# Shaping a minibinder against ureidoglycolate lyase

An arginine, with its long aliphatic stem and positively charged tip, sits in a loop of ureidoglycolate lyase from Pseudomonadota, where both helices of a 64-residue minibinder meet it. Every structure here is computed, and every effect comes from scoring a modelled interface, with no experiment to confirm it.

Target sequence: MAKTLDIPIQAATEDIVRPYGTLLGKPFAGPASNAYGSPGSDFWSEHIFSPGQDGKTEILWVAYRNNDPVVTSLEAHLLTEQAVVPLDGEIVQVLALTGTDGLPDLSTLSAFRFGPGMGVCMNSRTWHATRSASATCLMLTRQSTTLDLVQHLVQGDKPVESAIQAISPIRLLLDEPGDKPL

Starting binder: MLSEEEKEEIREAFEEEMEELEEELEIAIKAYRNDKDNEEAYEPFEEAVRIIFEAYSEYQAAMR

Modelled complex:
Amino acid sequence: MAKTLDIPIQAATEDIVRPYGTLLGKPFAGPASNAYGSPGSDFWSEHIFSPGQDGKTEILWVAYRNNDPVVTSLEAHLLTEQAVVPLDGEIVQVLALTGTDGLPDLSTLSAFRFGPGMGVCMNSRTWHATRSASATCLMLTRQSTTLDLVQHLVQGDKPVESAIQAISPIRLLLDEPGDKPL
Amino acid sequence: MLSEEEKEEIREAFEEEMEELEEELEIAIKAYRNDKDNEEAYEPFEEAVRIIFEAYSEYQAAMR
């Protein structure tokens, strides 16, 4: 079947992102055991990142330039959460939960737009793909997961810290075609 | 509808289960990496992955 499912791109809010992970870039909500405000600065904890058991957290710089609105595969990281926050430009993050068959549950598939300063820390094993006309992102992940993916991409080794799954094609719906990137 | 206490119990049980499953996955990953030319070494890894996704799916359903 060549039928393509159309998926709207949504603004991210804490409630609708919650099944997939933690929304990042939320405003300071006042003092707490893990937050402090002063005239000179406010700081607060949004999330405690987990690279998985015995993992080393790695900070990555990611430059995205894949603006194809058609998504034909998703990936999930088996051991680590993954945080992504645009520093420049926008991304569309496509997210799905896992179905009872262990594959992406396309009935849960959602697409969220993130601009500079707003992002998501995806739960481990959340199925995802990223689209962007041009964006530079800060990413946190597990060091060994990065090495595993690079070995897969360069040498053709099977990935063992990530799963990659072909899906029936979906199409991201752009607000207006032509002069607006994803 | 689950109470916050019930959700916390389910979360804690899930986290404990996942620690065990991730240990098994790490073992399977290490075994495969040590014998990459052996296709049979990949099967325990695939099984460990299936088990993890099944556990995660059950957790997601329970927490809805």

The arginine is the target's R125. Each variant mutates the binder and is compared with the reference, the best design up to that point.

## F45Y

Q: Binder F45, in helix 2, packs against target L78 and V160. What does adding a hydroxyl do?

A: F45Y is predicted to boost binding and becomes the reference. Y45 leaves L78 but stays against V160 and hydrogen-bonds to its backbone, which probably accounts for the gain.

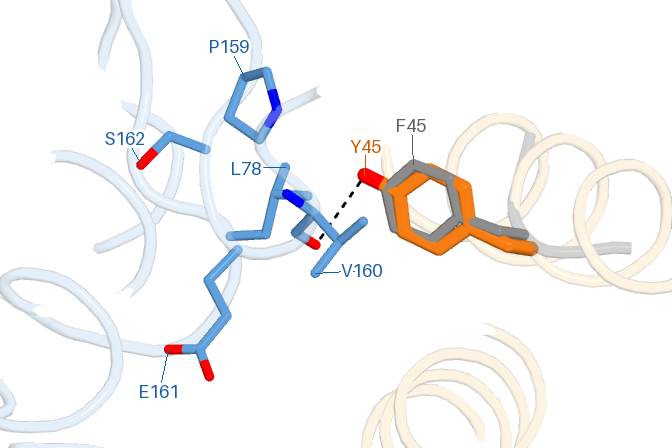
F45Y near target L78 and V160, with the old side chain gray, the new one orange and target residues blue. These views use one predicted model apiece and draw its polar contacts as dashes; only those that persist from model to model count as bonds in the text.

## E23K

Q: Binder E23, in helix 1, only grazes target Q53. Does reversing its charge matter?

A: The mutation is predicted to be harmless, and the reference stands. K23 rests against Q53, but this seemingly peripheral contact brings no advantage.

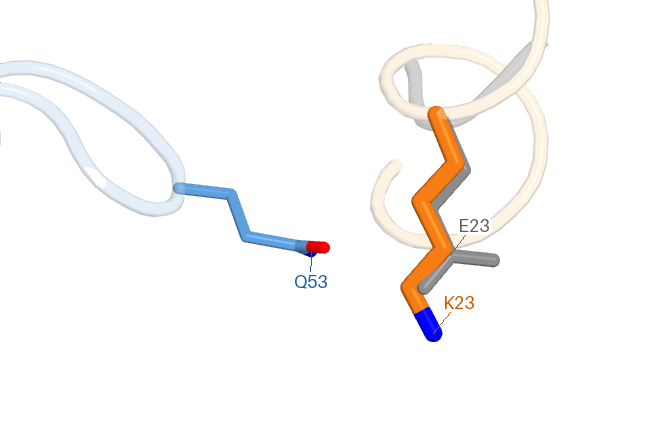
E23K beside target Q53.

## Y45H

Q: Binder Y45 packs on target V160 and bonds to its backbone. How does histidine's smaller ring compare?

A: Y45H is superior by the score and is carried forward. H45 keeps both interactions, while binder Y42 gains a hydrogen bond to the backbone of target P159, and binder F53 settles against target A76 and G102. The compact ring may let its neighbors sit closer.

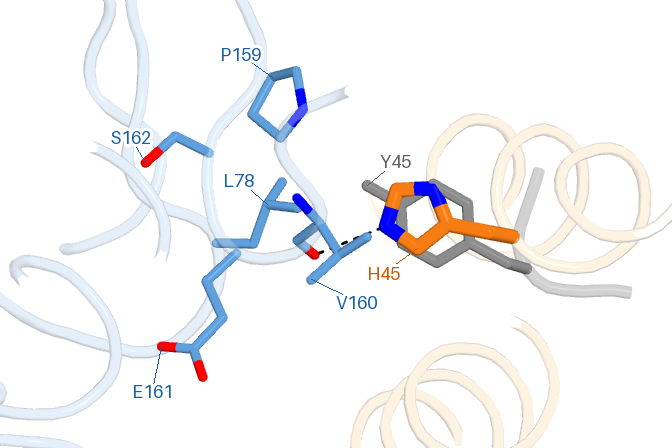
Y45H among target L78, P159 and V160.

## S57D

Q: Binder S57, in helix 2, packs on target T98 and hydrogen-bonds to the backbone of T98, G99 and T100. What happens with aspartate?

A: S57D is predicted to impair binding and is dropped. D57 touches G99 and T100 without those bonds, and binder Q60 loses its own bond to the T98 backbone. A larger, charged group probably fits poorly so close to this loop.

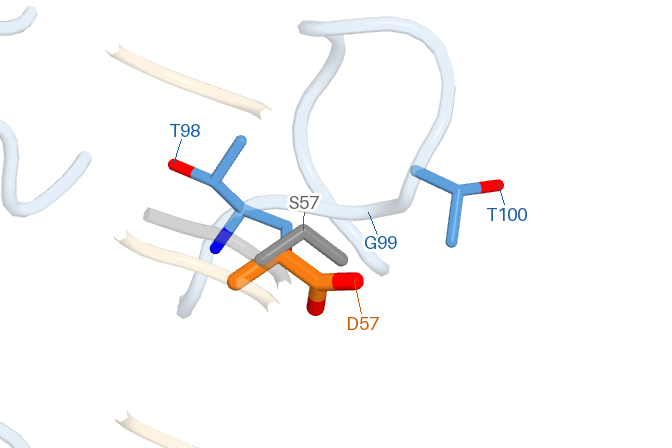
S57D at the target loop of T98, G99 and T100.

## K36P

Q: Binder K36, in the loop between the helices, forms a salt bridge with target D157. What is the effect of proline?

A: This variant is expected to hurt binding, so K36 stays. P36 has no lasting target contact, and binder E22 slips off target L79. The missing bridge or a stiffer loop could contribute, though one comparison cannot establish either.

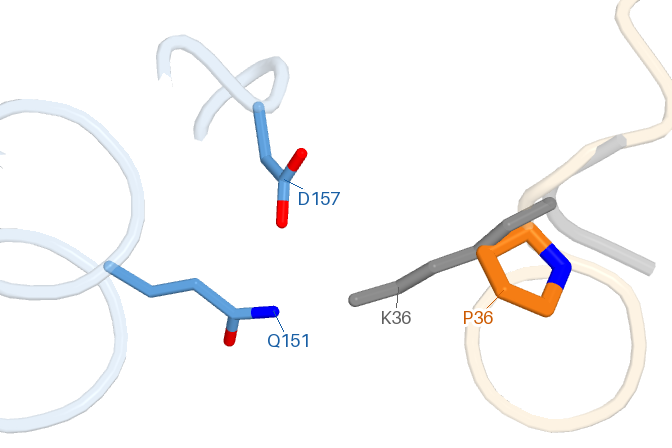
K36P near target Q151 and D157.

## E23R

Q: Binder E23 still just brushes target Q53. What does arginine offer here?

A: Predicted binding is essentially unchanged, and E23 remains. R23 hydrogen-bonds to Q53, yet like lysine it earns nothing, perhaps because water satisfies these polar groups just as well.

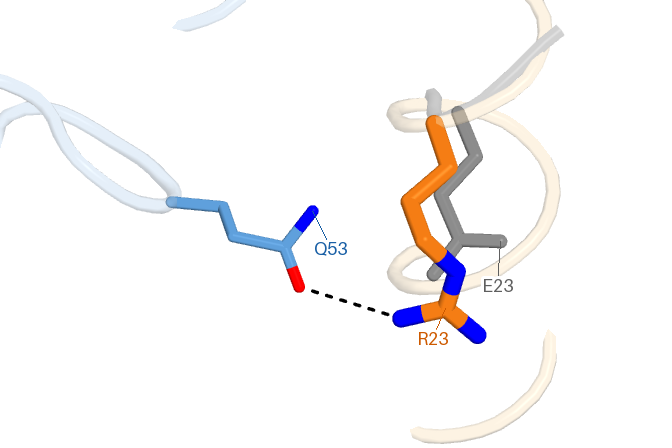
E23R beside target Q53.

## E22D and Y56E

Q: Binder E22, in helix 1, bonds to target Q53, packs on L79 and forms a salt bridge with R125. Binder Y56, in helix 2, lies against R125. What follows from shortening the first and making the second acidic?

A: The pair is predicted to improve binding and becomes the reference. D22 keeps only L79, E56 takes over the bridge to R125, and binder S57 loses its bond to the target G99 backbone. Helix 2 may present the charge at a better angle, but neither mutation can be credited alone.

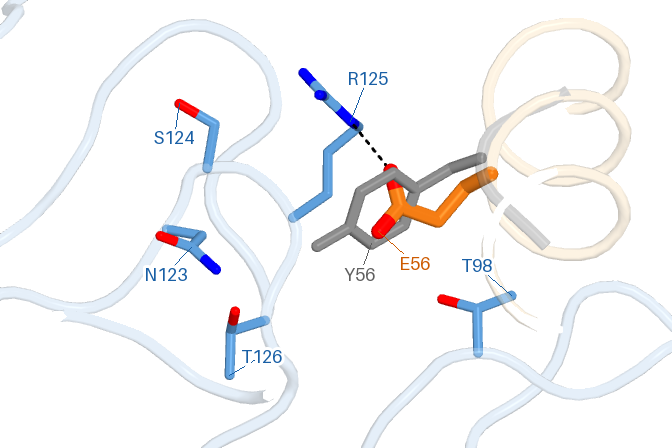
Y56E near target T98 and R125.

## F53W and S57G

Q: Binder F53, in helix 2, occupies a pocket lined by target A76, L78, T98, G102, R125, W127 and A163. Nearby, binder S57 packs on T98. How does a larger ring fare alongside glycine?

A: Together they are expected to help, and both are kept. W53 touches the same pocket residues, while G57 only skims the T98 to T100 loop. Binder Y42 loses its bond to target P159, and binder I52 leaves R125. Tryptophan may fill the pocket more fully as glycine makes room, although their effects are not separated.

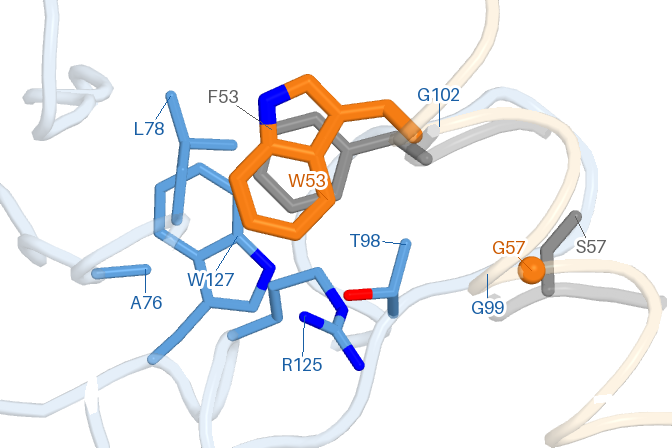
F53W and S57G with target L78, T98, G99, R125 and W127.

## E26S and W53Y

Q: Binder E26, in helix 1, pairs with target R142 but also lies near the like-charged D54. Binder W53 fills the pocket. What do serine and tyrosine make of these positions?

A: The combination is predicted to diminish binding and is set aside. S26 loses steady contact with the target, and Y53 no longer reaches A76, though binder Y42 regains its bond to P159. The lost salt bridge, a hydroxyl in a largely nonpolar pocket, or both may be responsible.

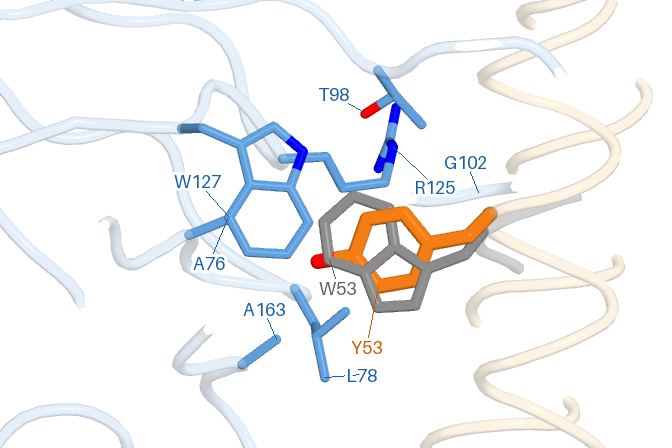
W53Y among target A76, L78, R125 and W127.

## Y42G

Q: Binder Y42, in helix 2, leans on target K158. What if its side chain is removed?

A: Y42G is predicted to be harmless but does not displace the reference. G42 makes no steady contact, binder R33 loses its bridge to target E161, and binder I52 picks up target L78. The ring appears dispensable.

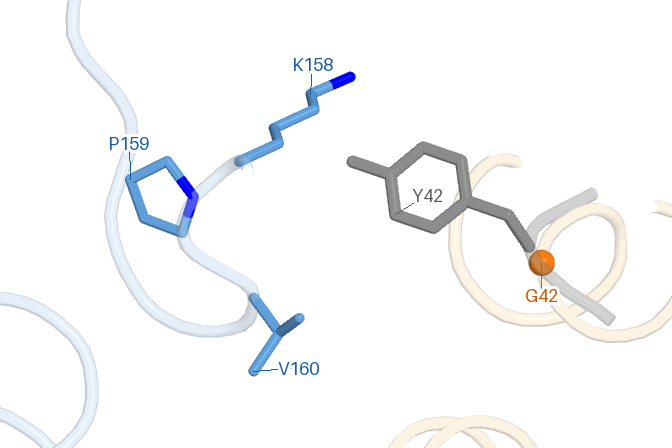
Y42G near target K158, P159 and V160.

## K36P and Q60V

Q: Binder K36 bridges to target D157, and binder Q60, late in helix 2, packs on target L97. How do proline and valine perform together?

A: They score about level with the reference, which stays. V60 keeps L97, and P36 again gives up the bridge. Valine might offset that loss, or the bridge may matter less in this newer reference.

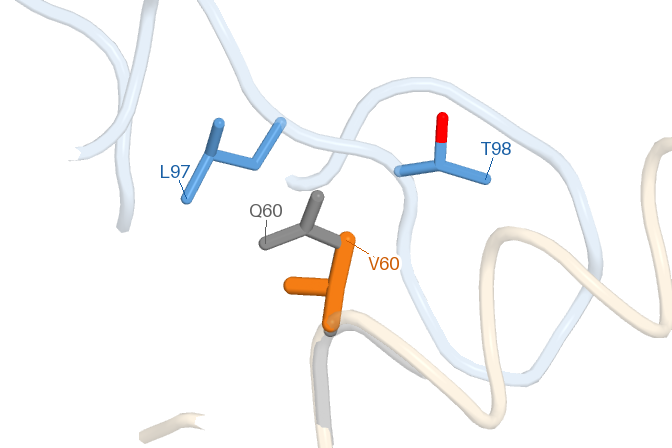
Q60V beside target L97 and T98.

## F14Y and A61E

Q: Binder F14, in helix 1, scarcely reaches target R125, and binder A61, in helix 2, scarcely reaches T100. Does extending both with polar groups make a difference?

A: The predicted effect is neutral, and neither is kept. Y14 hydrogen-bonds to R125 and E61 packs on T100, but contacts at the rim may be too exposed to add much.

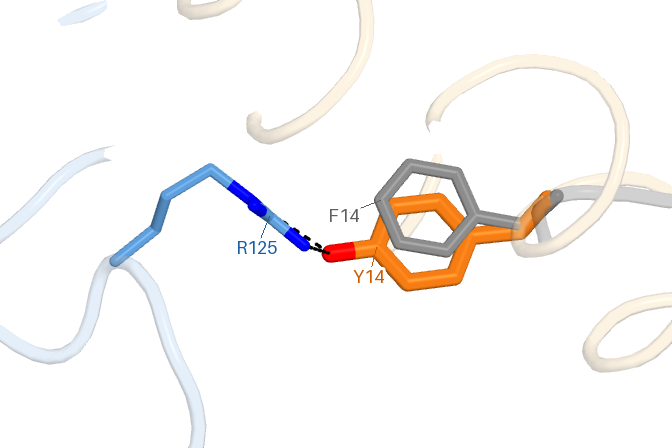
F14Y beside target R125.

## E19K

Q: Binder E19, in helix 1, has only glancing contact with target Q53. What comes of a positive charge there?

A: E19K is predicted to be harmless, leaving the reference as it is. K19 is just as loosely engaged, which likely explains the indifference to charge.

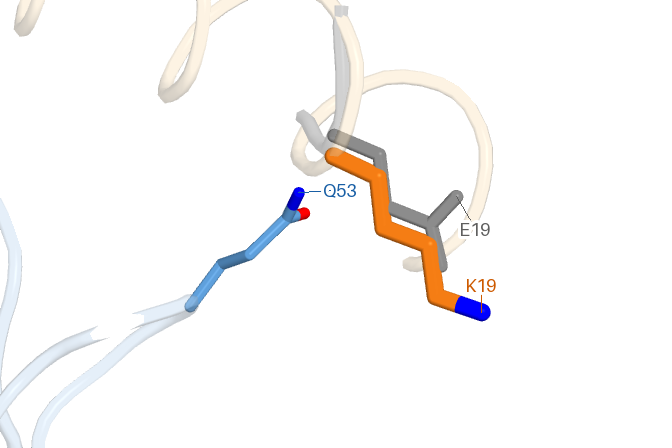
E19K near target Q53.

## M18Y

Q: Binder M18, in helix 1, packs against target R125. How does an aromatic ring do in its place?

A: M18Y is inferior by the score and is discarded. Y18 still packs on R125, and binder I52 gains target L78, so the contacts do not explain the drop. Flexible methionine may simply fit better.

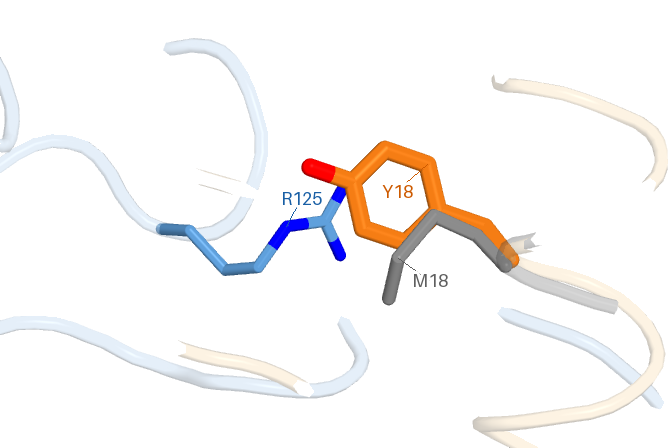
M18Y against target R125.

## W53L

Q: Binder W53 spans the pocket from target A76 to R125. What happens when it shrinks to leucine?

A: Predicted binding holds roughly steady, and W53 is retained. L53 touches only target L78, G102 and W127, while binder E58 gains T100. Nonpolar contact with this part of the pocket may suffice, so tryptophan's bulk does not look essential.

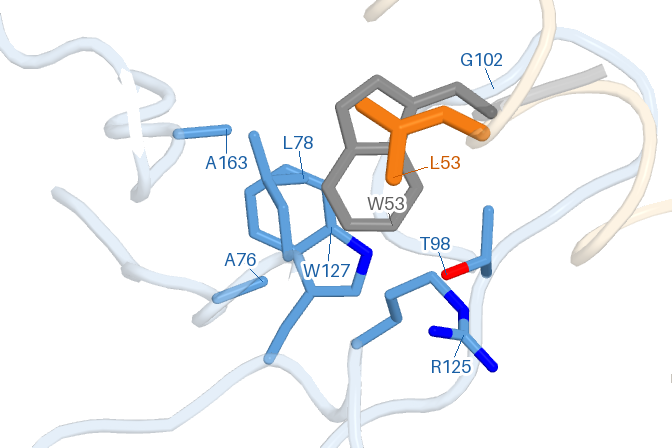
W53L in the pocket formed by target A76, L78, G102 and W127.

## L25F

Q: Binder L25, in helix 1, nestles against target L78 and L79. What does a bigger hydrophobic residue do?

A: L25F is predicted to be harmful, so leucine stays. F25 keeps both leucines and also reaches target E161, but binder M18 comes away from R125. The ring may crowd the interface and shift the helix.

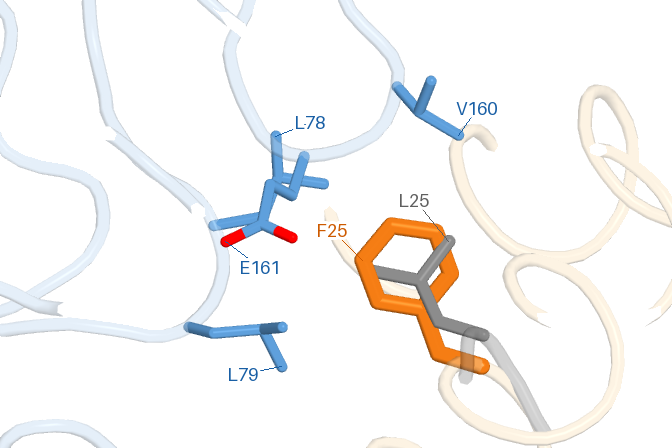
L25F with target L78, L79 and E161.

## D22R

Q: Binder D22 packs on target L79. How does a long, positive side chain behave here?

A: The score hardly moves, and D22 remains. R22 keeps L79, packs on target Q53 and bonds to its backbone, but also approaches the positive R142. Attraction and repulsion may cancel.

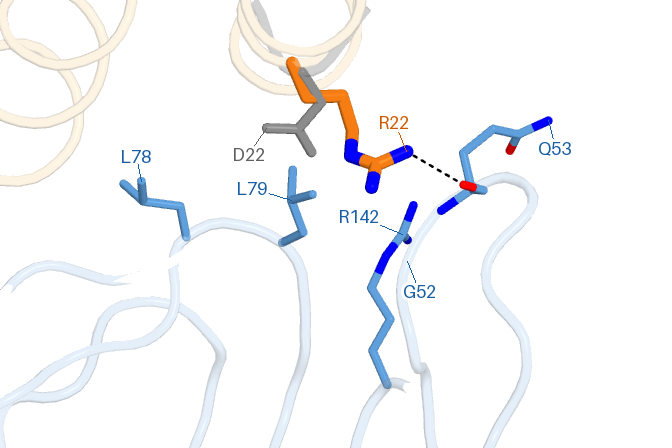
D22R among target Q53, L79 and R142.

## F14Y and K36P

Q: Binder F14 grazes target R125, while binder K36 pairs with target D157. What results from combining tyrosine and proline?

A: The pair is predicted to be harmless and is not adopted. Y14 bonds to R125, P36 loses D157, and binder I52 gains target L78. Since K36P is tolerated with either partner mutation, its cost may depend on the surrounding design.

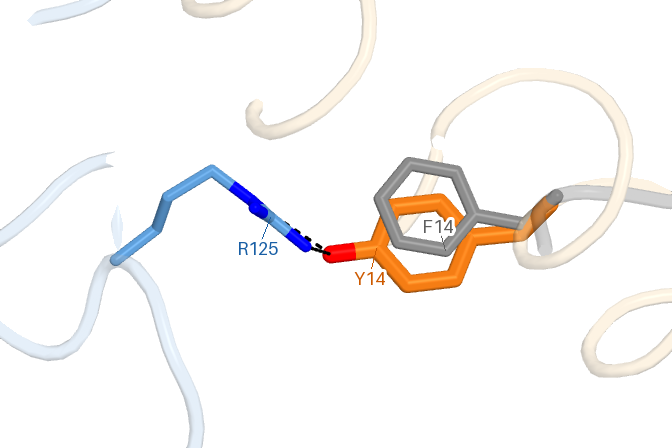
F14Y next to target R125.

## The resulting design

The best design carries E22D, F45H (by way of tyrosine), F53W, Y56E and S57G. It is predicted to bind far better than the start, with a confidently modelled interface.

Final binder: MLSEEEKEEIREAFEEEMEELDEELEIAIKAYRNDKDNEEAYEPHEEAVRIIWEAEGEYQAAMR

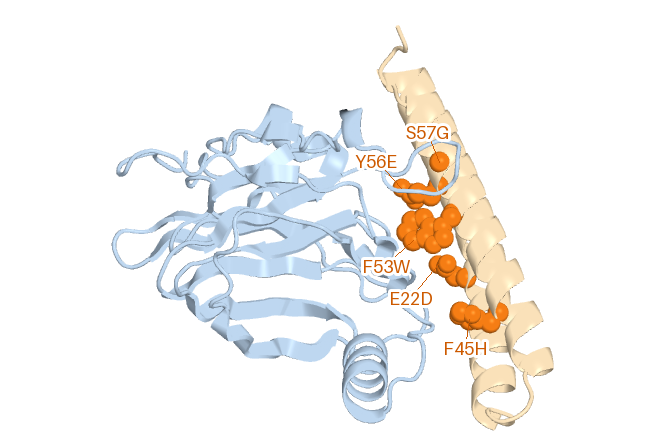
The final complex, with the target pale blue, the binder pale orange and side chains that differ from the start as orange spheres.

## What this target wants

The predictions favor a hydrophobic residue at binder position 53, in the pocket around target L78 and W127, with tryptophan and leucine scoring alike. Position 45 does best with histidine, which packs on target V160 and bonds to its backbone. Target R125 is well served by methionine at 18 and by glutamate at 56, the latter tested only together with D22. Leucine suits position 25, against target L78 and L79, and a small uncharged residue suits 57.

Around this core, the modelled interface retains salt bridges from binder E26 to target R142, R33 to D148 and E161, K36 to D157, and R64 to D105, though their individual worth is uncertain. Binder I29 and Y32 cover target V160.

The predictions argue against tyrosine at 18, phenylalanine at 25, aspartate at 57 and the pairing of E26S with W53Y, and they suggest caution with proline at 36. Extra polar contacts at the rim, from positions 14, 23 or 61, bring no predicted gain.